# Fitting an antibody to a patchwork of charges on Q58102

A surface that mixes acidic and basic side chains is awkward to bind. Burying a charge costs it its water, and a partner that suits one residue may repel the next. This site on the protein with UniProt accession Q58102 poses that problem for an antibody Fv.

Target sequence: LMDVHVLFSGGKDSSLSAVILKKLGYNPHLITINFGVIPSYKLAEETAKILGFKHKVITLDRKIVEKAADMIIEHKYPGPAIQYVHKTVLEILADEYSILADGTRRDDRVPKLSYSEIQSLEMRKNIQYITPLMGFGYKTLRHLASEFFILEEIKSGTKLSSDYEAEIRHILKERGESPEKYFPEHKQTRVVGLKKEI

Starting antibody: VH: EVQLVESGGGLVKPGGSLRLSCAASGFTFSDYYMSWVRQTPEKRLEWVAYISSSGSTIYFPDSVQGRFTISRDNAKNSLYLQMNSLRAEDTAVYYCAREPWYDSEYFDYWGQGTTVTVSS VL: DIVMTQTPLSLSVTPGQPASISCKSSQSLLHYEGKTYLNWYLQKPGQSPQLLIYEVSNRFSGVPDRFSGSGSGTDFTLKISRVEAEDVGVYYCMQSIQWPYTFGGGTKVEIK

Predicted complex (target, then binder):
């Protein structure tokens, strides 16, 4: 079986990607990225145990999210910064792993690589980059998630989260900024249980 | 057919309490987030309580925080709003409203409402 | 809290003519993932509110195609291409980008 390394936040989309890859015959290894700012990975560790997949936290250089914070302060909008972090993470992981995946959806805007960016990453690094949810619309993803998962909603700014936002929010606070100025207190979804064996 | 039926409204004096209920049918209640939304006599709409599908996550606006509690019983397909320390400004029609749980942040179905009047 | 401002407060329309309702938010409703969290509801006389449009421009099931939504950032518009008698009521916009969810003050649409 081919090993696949899945960027994993513990949310519904990265969890569903891992499940789909398992059903397709891959051996998923979940990776949560941390930048050494705060231990934002703990909820993702809990979800990985629930799903029954191997899980690893990889700590990358804090300078990556420091630059992301610089971009947000300069441009007053977090999208380009989130995109920069995601691309940088993929570039770094591509040096170590030959098959990478994440929870990117058809209808996502950021973070999301364009077709030409995917081709470039794959060619330059000699890897495969798999986005299992790209072929599905909202109704199908909702159906699949409801077959497998029990979900909980949390506020994006009130608990540690395993996406890039939590550590960037922390850096903004250290700099005397108010993270709420750039990041709304929006819902975030966590997988807290399974309805069905994987 | 989706149905949401509120009950428990009435006349109450300031400082009093009321418990509202919402009976749900025609859908898998435990798959949905629920809210209470009230409409003042001036026809303004105000969201006043949110509860997640499992009941583990609950939010209130500042205007009712500490006075209202929200709960649900998924086995009975029922949503509740306990309102304490009622004030004149809590006078409104109270609706229960359903929010789809997956990537949806809107109220797709509303009940018919129950009227709460707070006056001396 | 995000303040939602609707104009006009009321609108009197000849049947078959278009109507346009504006909704402005005190801050952007665009999330960096790409979704814009602006919804429209209609409350017909004697009824509870009902969903009309979600995420700026998506008509909810059963909503006629004469209703359309548009806008971005902080400025949004609901249009009715040809107003019919059944379209009478109060229209509300709502933001759901963050708690507390907040509504516009409403626009009453009447037939002349």
């Amino acid at each position: 079986l081919m090993d696949v390394h899945v960027l994993f936040s513990g949310g519904k989309d990265s969890s569903l990607s891992a499940v789909i890859l398992k059903k397709l015959g891959y051996n998923p290894h979940l990776i949560t990225i941390n930048f050494g700012v705060i231990p934002s990975y703990k909820l993702a560790e809990e979800t990985a145990k629930i799903l029954g997949f191997k899980h690893k936290v990889i700590t990358l250089d804090r300078k990556i999210v420091e630059k992301a914070a610089d971009m947000i302060i300069e441009h007053k909008y977090p999208g380009p910064a989130i995109q920069y972090v995601h691309k940088t993470v993929l570039e770094i992981l591509a040096d170590e792993y030959s098959i990478l995946a994440d929870g990117t959806r058809r209808d996502d805007r950021v973070p999301k690589l364009s077709y030409s960016e995917i081709q470039s990453l794959e060619m330059r690094k000699n890897i495969q980059y798999i986005t299992p949810l790209m072929g599905f619309g909202y109704k199908t993803l909702r159906h699949l998630a409801s077959e497998f998962f029990i979900l909980e909603e949390i506020k994006s700014g009130t608990k540690l989260s395993s996406d890039y936002e939590a550590e960037i929010r922390h850096i903004l606070k250290e700099r005397g900024e108010s993270p709420e100025k750039y990041f709304p207190e929006h819902k975030q979804t966590r997988v807290v249980g399974l309805k069905k064996e994987i | 057919e989706v149905q949401l039926v509120e009950s428990g409204g009435g006349l109450v004096k300031p400082g009093g309490s009321l418990r509202l209920s919402c009976a749900a049918s025609g859908f898998t209640f435990s798959d949905y987030y629920m809210s209470w939304v009230r409409q003042t006599p001036e026809k303004r709409l105000e969201w006043v309580a949110y509860i997640s599908s499992s009941g583990s996550t609950i939010y209130f606006p500042d205007s009712v925080q500490g006075r209202f509690t929200i709960s649900r019983d998924n086995a009975k397909n029922s949503l509740y709003l306990q309102m304490n320390s009622l004030r004149a400004e809590d006078t409104a029609v109270y609706y229960c409203a359903r929010e789809p749980w997956y990537d949806s942040e809107y109220f797709d179905y509303w009940g018919q409402g129950t009227t709460v009047t707070v006056s001396s | 809290d995000i303040v939602m401002t609707q104009t006009p407060l009321s609108l009197s329309v000849t049947p078959g003519q278009p109507a346009s309702i504006s909704c402005k938010s005190s801050q952007s409703l665009l999330h960096y993932e790409g979704k814009t969290y602006l919804n429209w509801y209609l409350q017909k006389p004697g009824q509870s509110p009902q969903l009309l449009i979600y995420e700026v421009s998506n008509r909810f099931s059963g909503v006629p195609d004469r209703f359309s939504g548009s806008g971005s950032g902080t400025d949004f518009t609901l249009k009715i291409s040809r107003v019919e008698a059944e379209d009478v009521g109060v229209y509300y916009c709502m933001q759901s980008i963050q708690w507390p969810y907040t509504f516009g003050g409403g626009t009453k649409v009447e037939i002349k």

All the structures and binding outcomes here are computed, and none is measured. H: and L: mark the antibody's heavy and light chains, each numbered sequentially, while target residues have no prefix.

## Around Tyr138 and Arg142

The first variant changes H:tyrosine 32 to threonine, H:tyrosine 59 to tryptophan, H:serine 104 to tyrosine and L:tyrosine 37 to glutamine. H:Tyr59 rests against Lys155, and the other three hydrogen-bond to Arg142, Tyr138 and His186, respectively. After these changes, the binder shows a large loss in predicted affinity. No reliable pose emerges, so contacts cannot explain why.

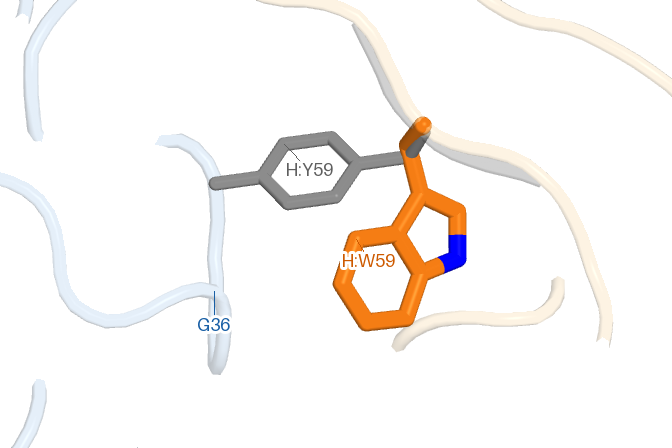
H:tyrosine 59 to tryptophan near Gly36, with the old binder laid onto the new pose, the old side chain gray, the new one orange and the target blue. Here and below, any dashes link polar atoms that lie close in one sampled model; some don't hold up in repeat predictions, and the text doesn't count them.

Next come H:aspartate 103 to glutamate, H:serine 104 to aspartate and L:lysine 35 to asparagine. H:Asp103 pairs with Lys12 and Arg105 and, like H:Ser104, contacts Tyr138; L:Lys35 has no steady partner. Introduce these and you get a decline in predicted binding relative to the start. Again the pose is too uncertain to interpret.

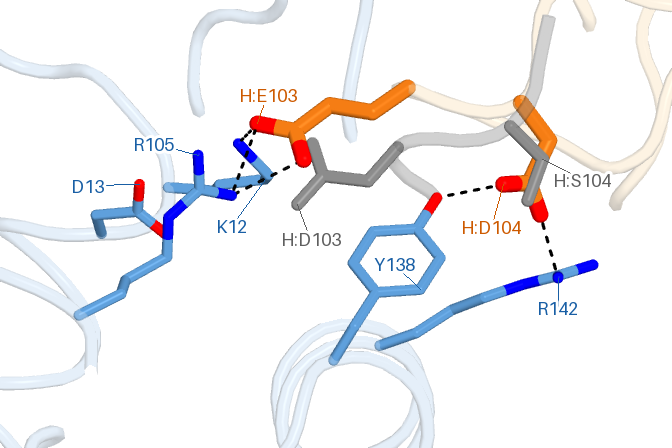
H:aspartate 103 to glutamate and H:serine 104 to aspartate, with Lys12, Arg105, Tyr138 and Arg142.

Another variant combines H:serine 104 to aspartate, beside Tyr138, with L:tryptophan 99 to leucine, replacing a ring that lies against Lys155 and Lys187. Under this pair, modelled affinity hardly moves, and the starting design stays. H:Asp104 adds a salt bridge to Arg142 and L:Leu99 reaches both lysines, but H:Glu99 now sits near Glu153, a repulsion that may offset any benefit.

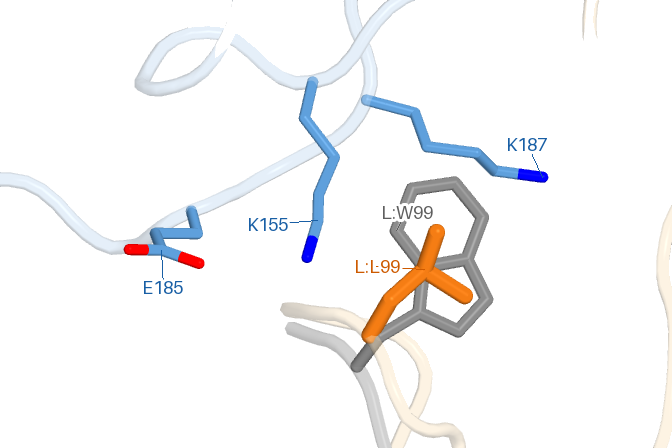
L:tryptophan 99 to leucine, with Lys155, Glu185 and Lys187.

## The Asp108 loop and its surroundings

Now H:serine 53 to threonine, H:serine 104 to glutamate, L:glutamate 33 to arginine, L:lysine 35 to arginine and L:tryptophan 99 to leucine arrive together. H:Ser53 grazes Leu151, L:Glu33 bonds backbone to backbone with Arg109 and Val110, and the others start as described above. When introduced, this set improves predicted binding, giving a new best design so far.

L:Arg33 keeps the backbone bonds and adds a salt bridge to Asp108, while H:Glu104 pairs with Arg142. Better charge matching is a plausible reason, although L:Arg35 lies near the like-charged Arg105 and no single change can take the credit.

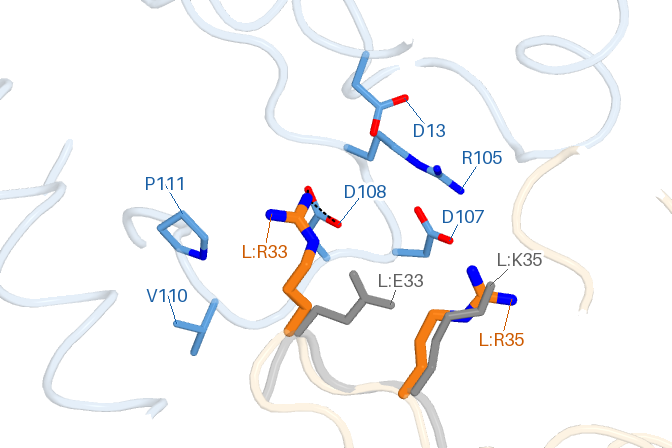
L:glutamate 33 to arginine and L:lysine 35 to arginine, with Arg105, Asp107 and Asp108.

From that design, L:arginine 33 to glutamine replaces the partner of Asp108, and L:leucine 99 to tryptophan alters the contact with Lys155 and Lys187. After both, the binder shows a loss in predicted affinity. Tryptophan still meets both lysines, whereas glutamine only brushes Arg109 and Val110, so the looser hold on that loop is the likelier cause.

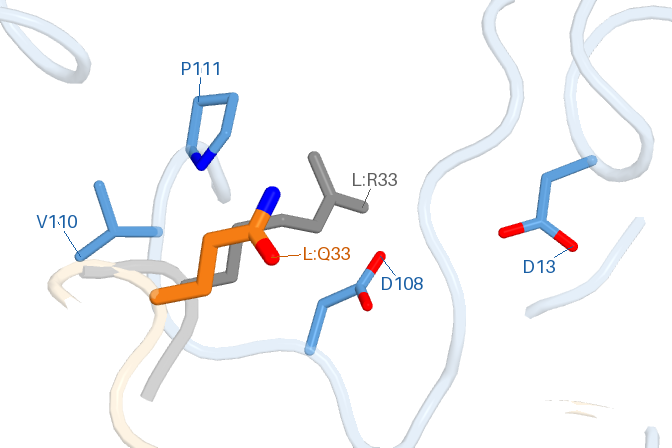
L:arginine 33 to glutamine, with Asp13, Asp108 and Val110.

The next pair is H:serine 52 to asparagine and H:tyrosine 102 to phenylalanine. The serine has no lasting contact; the tyrosine sits among Lys12, Leu141, Arg142 and Ala145 and hydrogen-bonds to Asp13. Make these changes and you get no real shift in computed binding, so neither is kept. H:Asn52 skims Glu152 and Glu153. H:Phe102 loses the Asp13 bond but keeps the packing and picks up Tyr138, suggesting that the hydroxyl is dispensable.

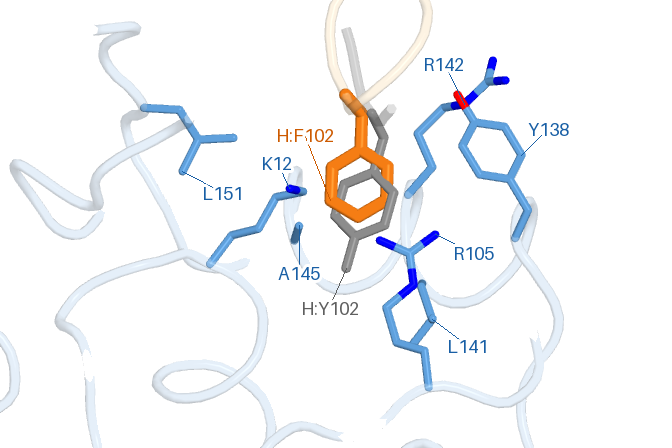
H:tyrosine 102 to phenylalanine, with Lys12, Tyr138, Leu141 and Arg142.

Then come H:tyrosine 50 to tryptophan, H:serine 54 to lysine and L:arginine 33 to glutamine. The old residues respectively bond to Glu153, graze Glu152 and pair with Asp108. Under these changes, predicted affinity stays about level, and the best design so far stands. H:Trp50 lies against Glu153 and Lys187, and H:Lys54 against Ile150, perhaps compensating for the lost salt bridge.

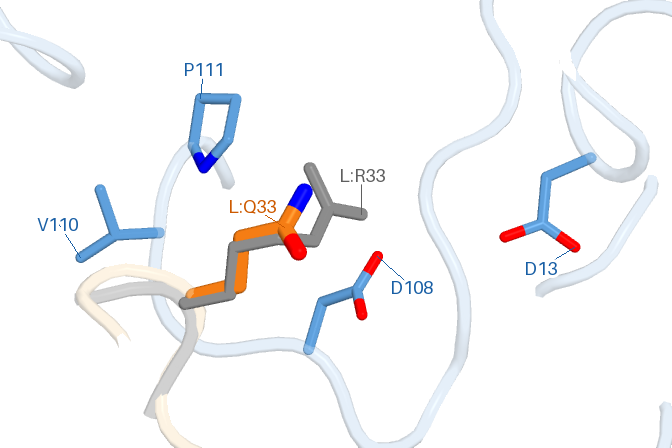
L:arginine 33 to glutamine, with Asp108, Val110 and Pro111.

A light-chain variant takes L:leucine 30 to phenylalanine, L:arginine 33 to glutamine and L:glutamate 55 to lysine. L:Leu30 touches Tyr77, L:Arg33 holds Asp108, and L:Glu55 has no regular partner. Once introduced, the trio has little effect on predicted binding and is set aside. L:Phe30 spans Tyr77 and Arg109, and L:Arg35 takes over the Asp108 salt bridge, which may cover for the missing arginine.

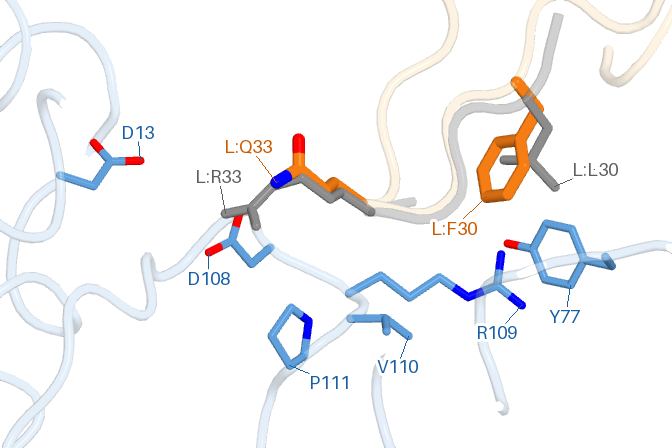
L:arginine 33 to glutamine and L:leucine 30 to phenylalanine, with Tyr77, Asp108 and Arg109.

## The strand at Glu153

Here H:tyrosine 50 to tryptophan joins H:serine 52 to asparagine. The tyrosine hydrogen-bonds to Glu153, while the serine holds nothing consistently. After this pair, the binder shows a large gain in predicted affinity and becomes the best design so far.

H:Trp50 presses against Glu153 and Lys187, and H:Asn52 both touches and hydrogen-bonds to Glu153. Each appeared earlier, in other company, without a gain. They may be complementary, with the broad ring covering the side chains' carbon stems while the amide replaces tyrosine's hydrogen bond.

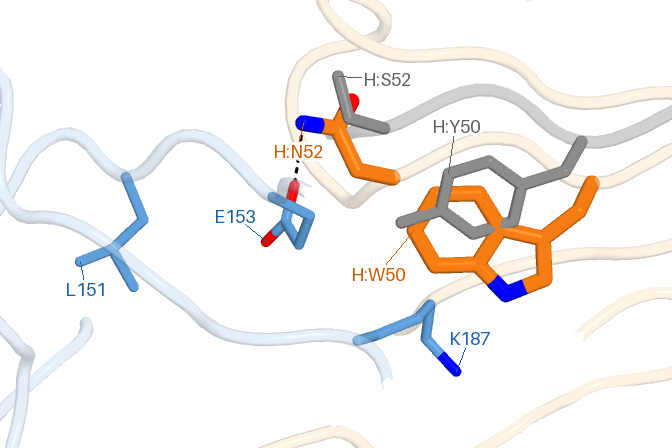
H:tyrosine 50 to tryptophan and H:serine 52 to asparagine, with Leu151, Glu153 and Lys187.

The following variant swaps those Glu153 partners, H:tryptophan 50 to tyrosine and H:asparagine 52 to serine, and adds L:arginine 33 to glutamine, where arginine now bridges Asp13 and Asp108. Introduce all three and you get a steep decline in modelled binding. Hydrogen bonds form to Glu152, but apparently cannot replace the packing around Glu153 and the arginine's salt bridges.

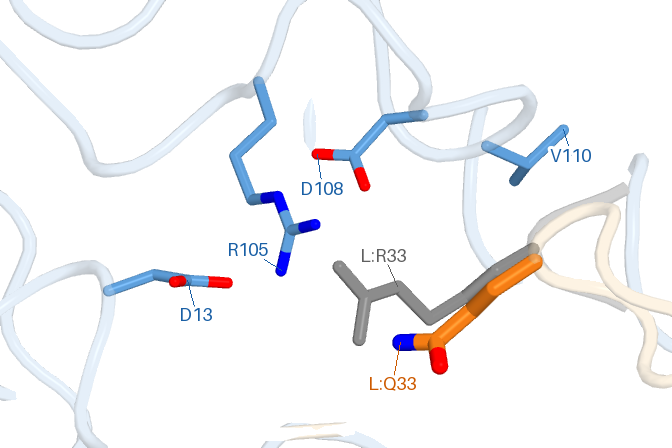
L:arginine 33 to glutamine, with Asp13, Arg105 and Asp108.

The same changes beside Glu153, H:tryptophan 50 to tyrosine and H:asparagine 52 to serine, next accompany L:glutamate 55 to lysine, at a position without steady contact. Under this set, predicted affinity moves downward. H:Tyr50 bonds to Glu153, but neither H:Ser52 nor L:Lys55 finds a stable partner. With L:Arg33 still present, the loss points to the tryptophan and asparagine pair.

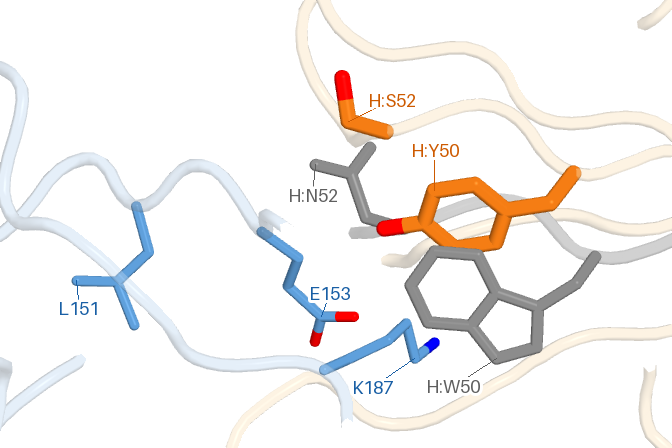
H:tryptophan 50 to tyrosine and H:asparagine 52 to serine, with Glu153 and Lys187.

## Around Lys12, Lys155 and Lys187

Two neighbors change next: H:tyrosine 102 to phenylalanine and H:aspartate 103 to glutamate. The tyrosine bonds to Asp13 from its place against Leu141 and Arg142, and the aspartate pairs with Lys12 and Arg105. When introduced together, they improve predicted binding, and both are carried forward.

H:Phe102 gains packing and a backbone hydrogen bond with Tyr138. H:Glu103 keeps both salt bridges and now leans on Lys12, though it remains near the like-charged Asp13. A snugger fit may explain the gain, but neither change is tested alone, and earlier variants containing one or the other did not improve.

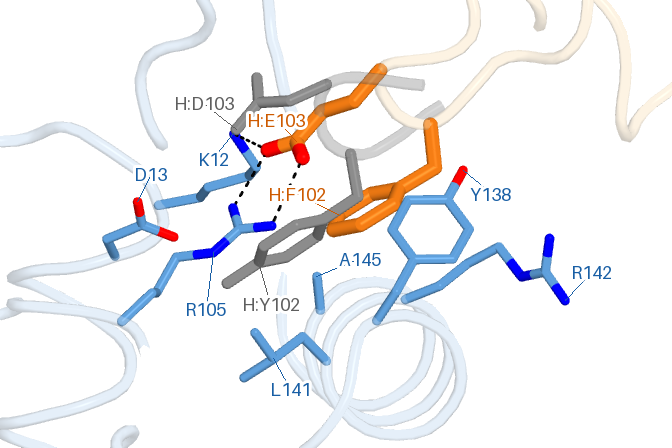
H:tyrosine 102 to phenylalanine and H:aspartate 103 to glutamate, with Lys12, Asp13, Arg105 and Tyr138.

On that background come H:tyrosine 33 to leucine and L:glutamine 27 to tyrosine, replacing hydrogen-bond partners of Glu153 and the Glu180 backbone. After these, predicted affinity is roughly at parity with the best design so far, which stays. L:Tyr27 makes no lasting contact, but H:Leu33 nestles against Glu153 and Lys187, possibly trading polar bonds for packing.

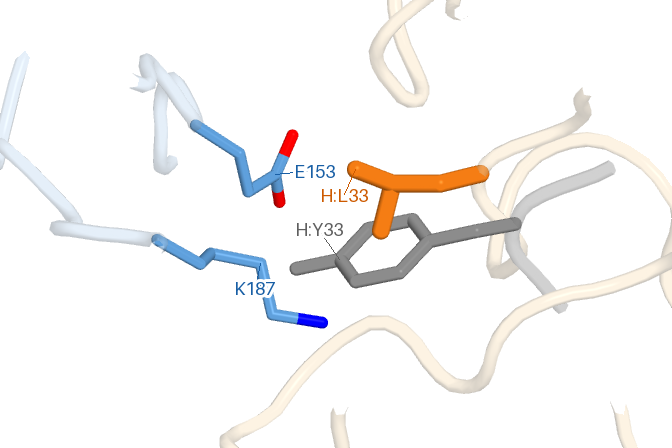
H:tyrosine 33 to leucine, with Glu153 and Lys187.

Another variant takes H:tyrosine 59 to glycine and L:tyrosine 101 to phenylalanine. H:Tyr59 bonds to the Glu153 backbone and rests on Lys155, while L:Tyr101 bonds to Lys187. Introduce both and you get a sharp decline in predicted binding. Glycine loses hold of the strand, phenylalanine scarcely reaches Lys187, and H:Asn52 lets go of Glu153. Either change, or both, could be responsible.

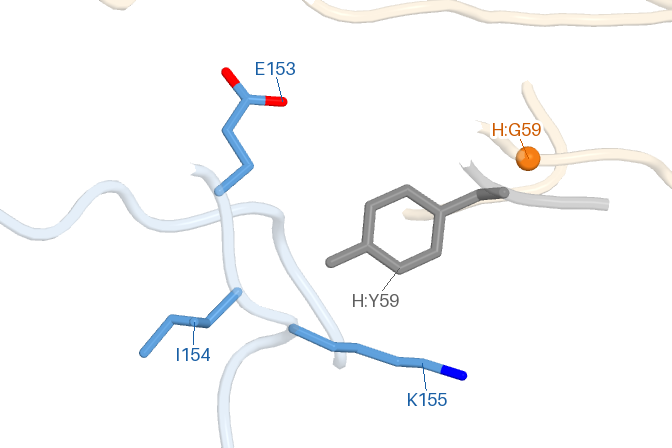
H:tyrosine 59 to glycine, with Glu153, Ile154 and Lys155.

## The whole interface

The best design overall carries H:Trp50, H:Asn52, H:Thr53, H:Phe102, H:Glu103, H:Glu104, L:Arg33, L:Arg35 and L:Leu99. It is predicted to bind far better than the start, with a confidently modelled interface.

Final sequence: VH: EVQLVESGGGLVKPGGSLRLSCAASGFTFSDYYMSWVRQTPEKRLEWVAWINTSGSTIYFPDSVQGRFTISRDNAKNSLYLQMNSLRAEDTAVYYCAREPWFEEEYFDYWGQGTTVTVSS VL: DIVMTQTPLSLSVTPGQPASISCKSSQSLLHYRGRTYLNWYLQKPGQSPQLLIYEVSNRFSGVPDRFSGSGSGTDFTLKISRVEAEDVGVYYCMQSIQLPYTFGGGTKVEIK

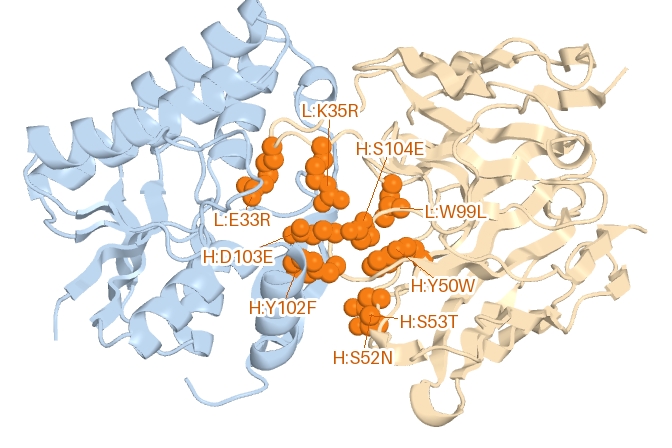
The final complex, with the target pale blue, the binder pale orange and side chains that differ from the start as orange spheres.

The predictions favor giving this target's charged residues both packing and polar partners. The clearest case is Glu153, with a broad aromatic at H:50 and an amide at H:52. They also favor an aromatic at H:102 against Tyr138 and Leu141, glutamate at H:103 facing Lys12 and Arg105, and a positive side chain, such as L:Arg33, within reach of Asp108. H:Trp101, L:Tyr32 and the acids H:Glu99 and H:Glu105 beside Lys187 also carry the modelled interface, though no variant tests them.

On the same predictions, avoid leaving Asp108 unpaired or giving up H:Trp50 and H:Asn52 together. Be wary, too, of removing the tyrosines at H:32, H:59, L:37 and L:101: variants that replace several at once fare far worse, although their individual shares remain unknown.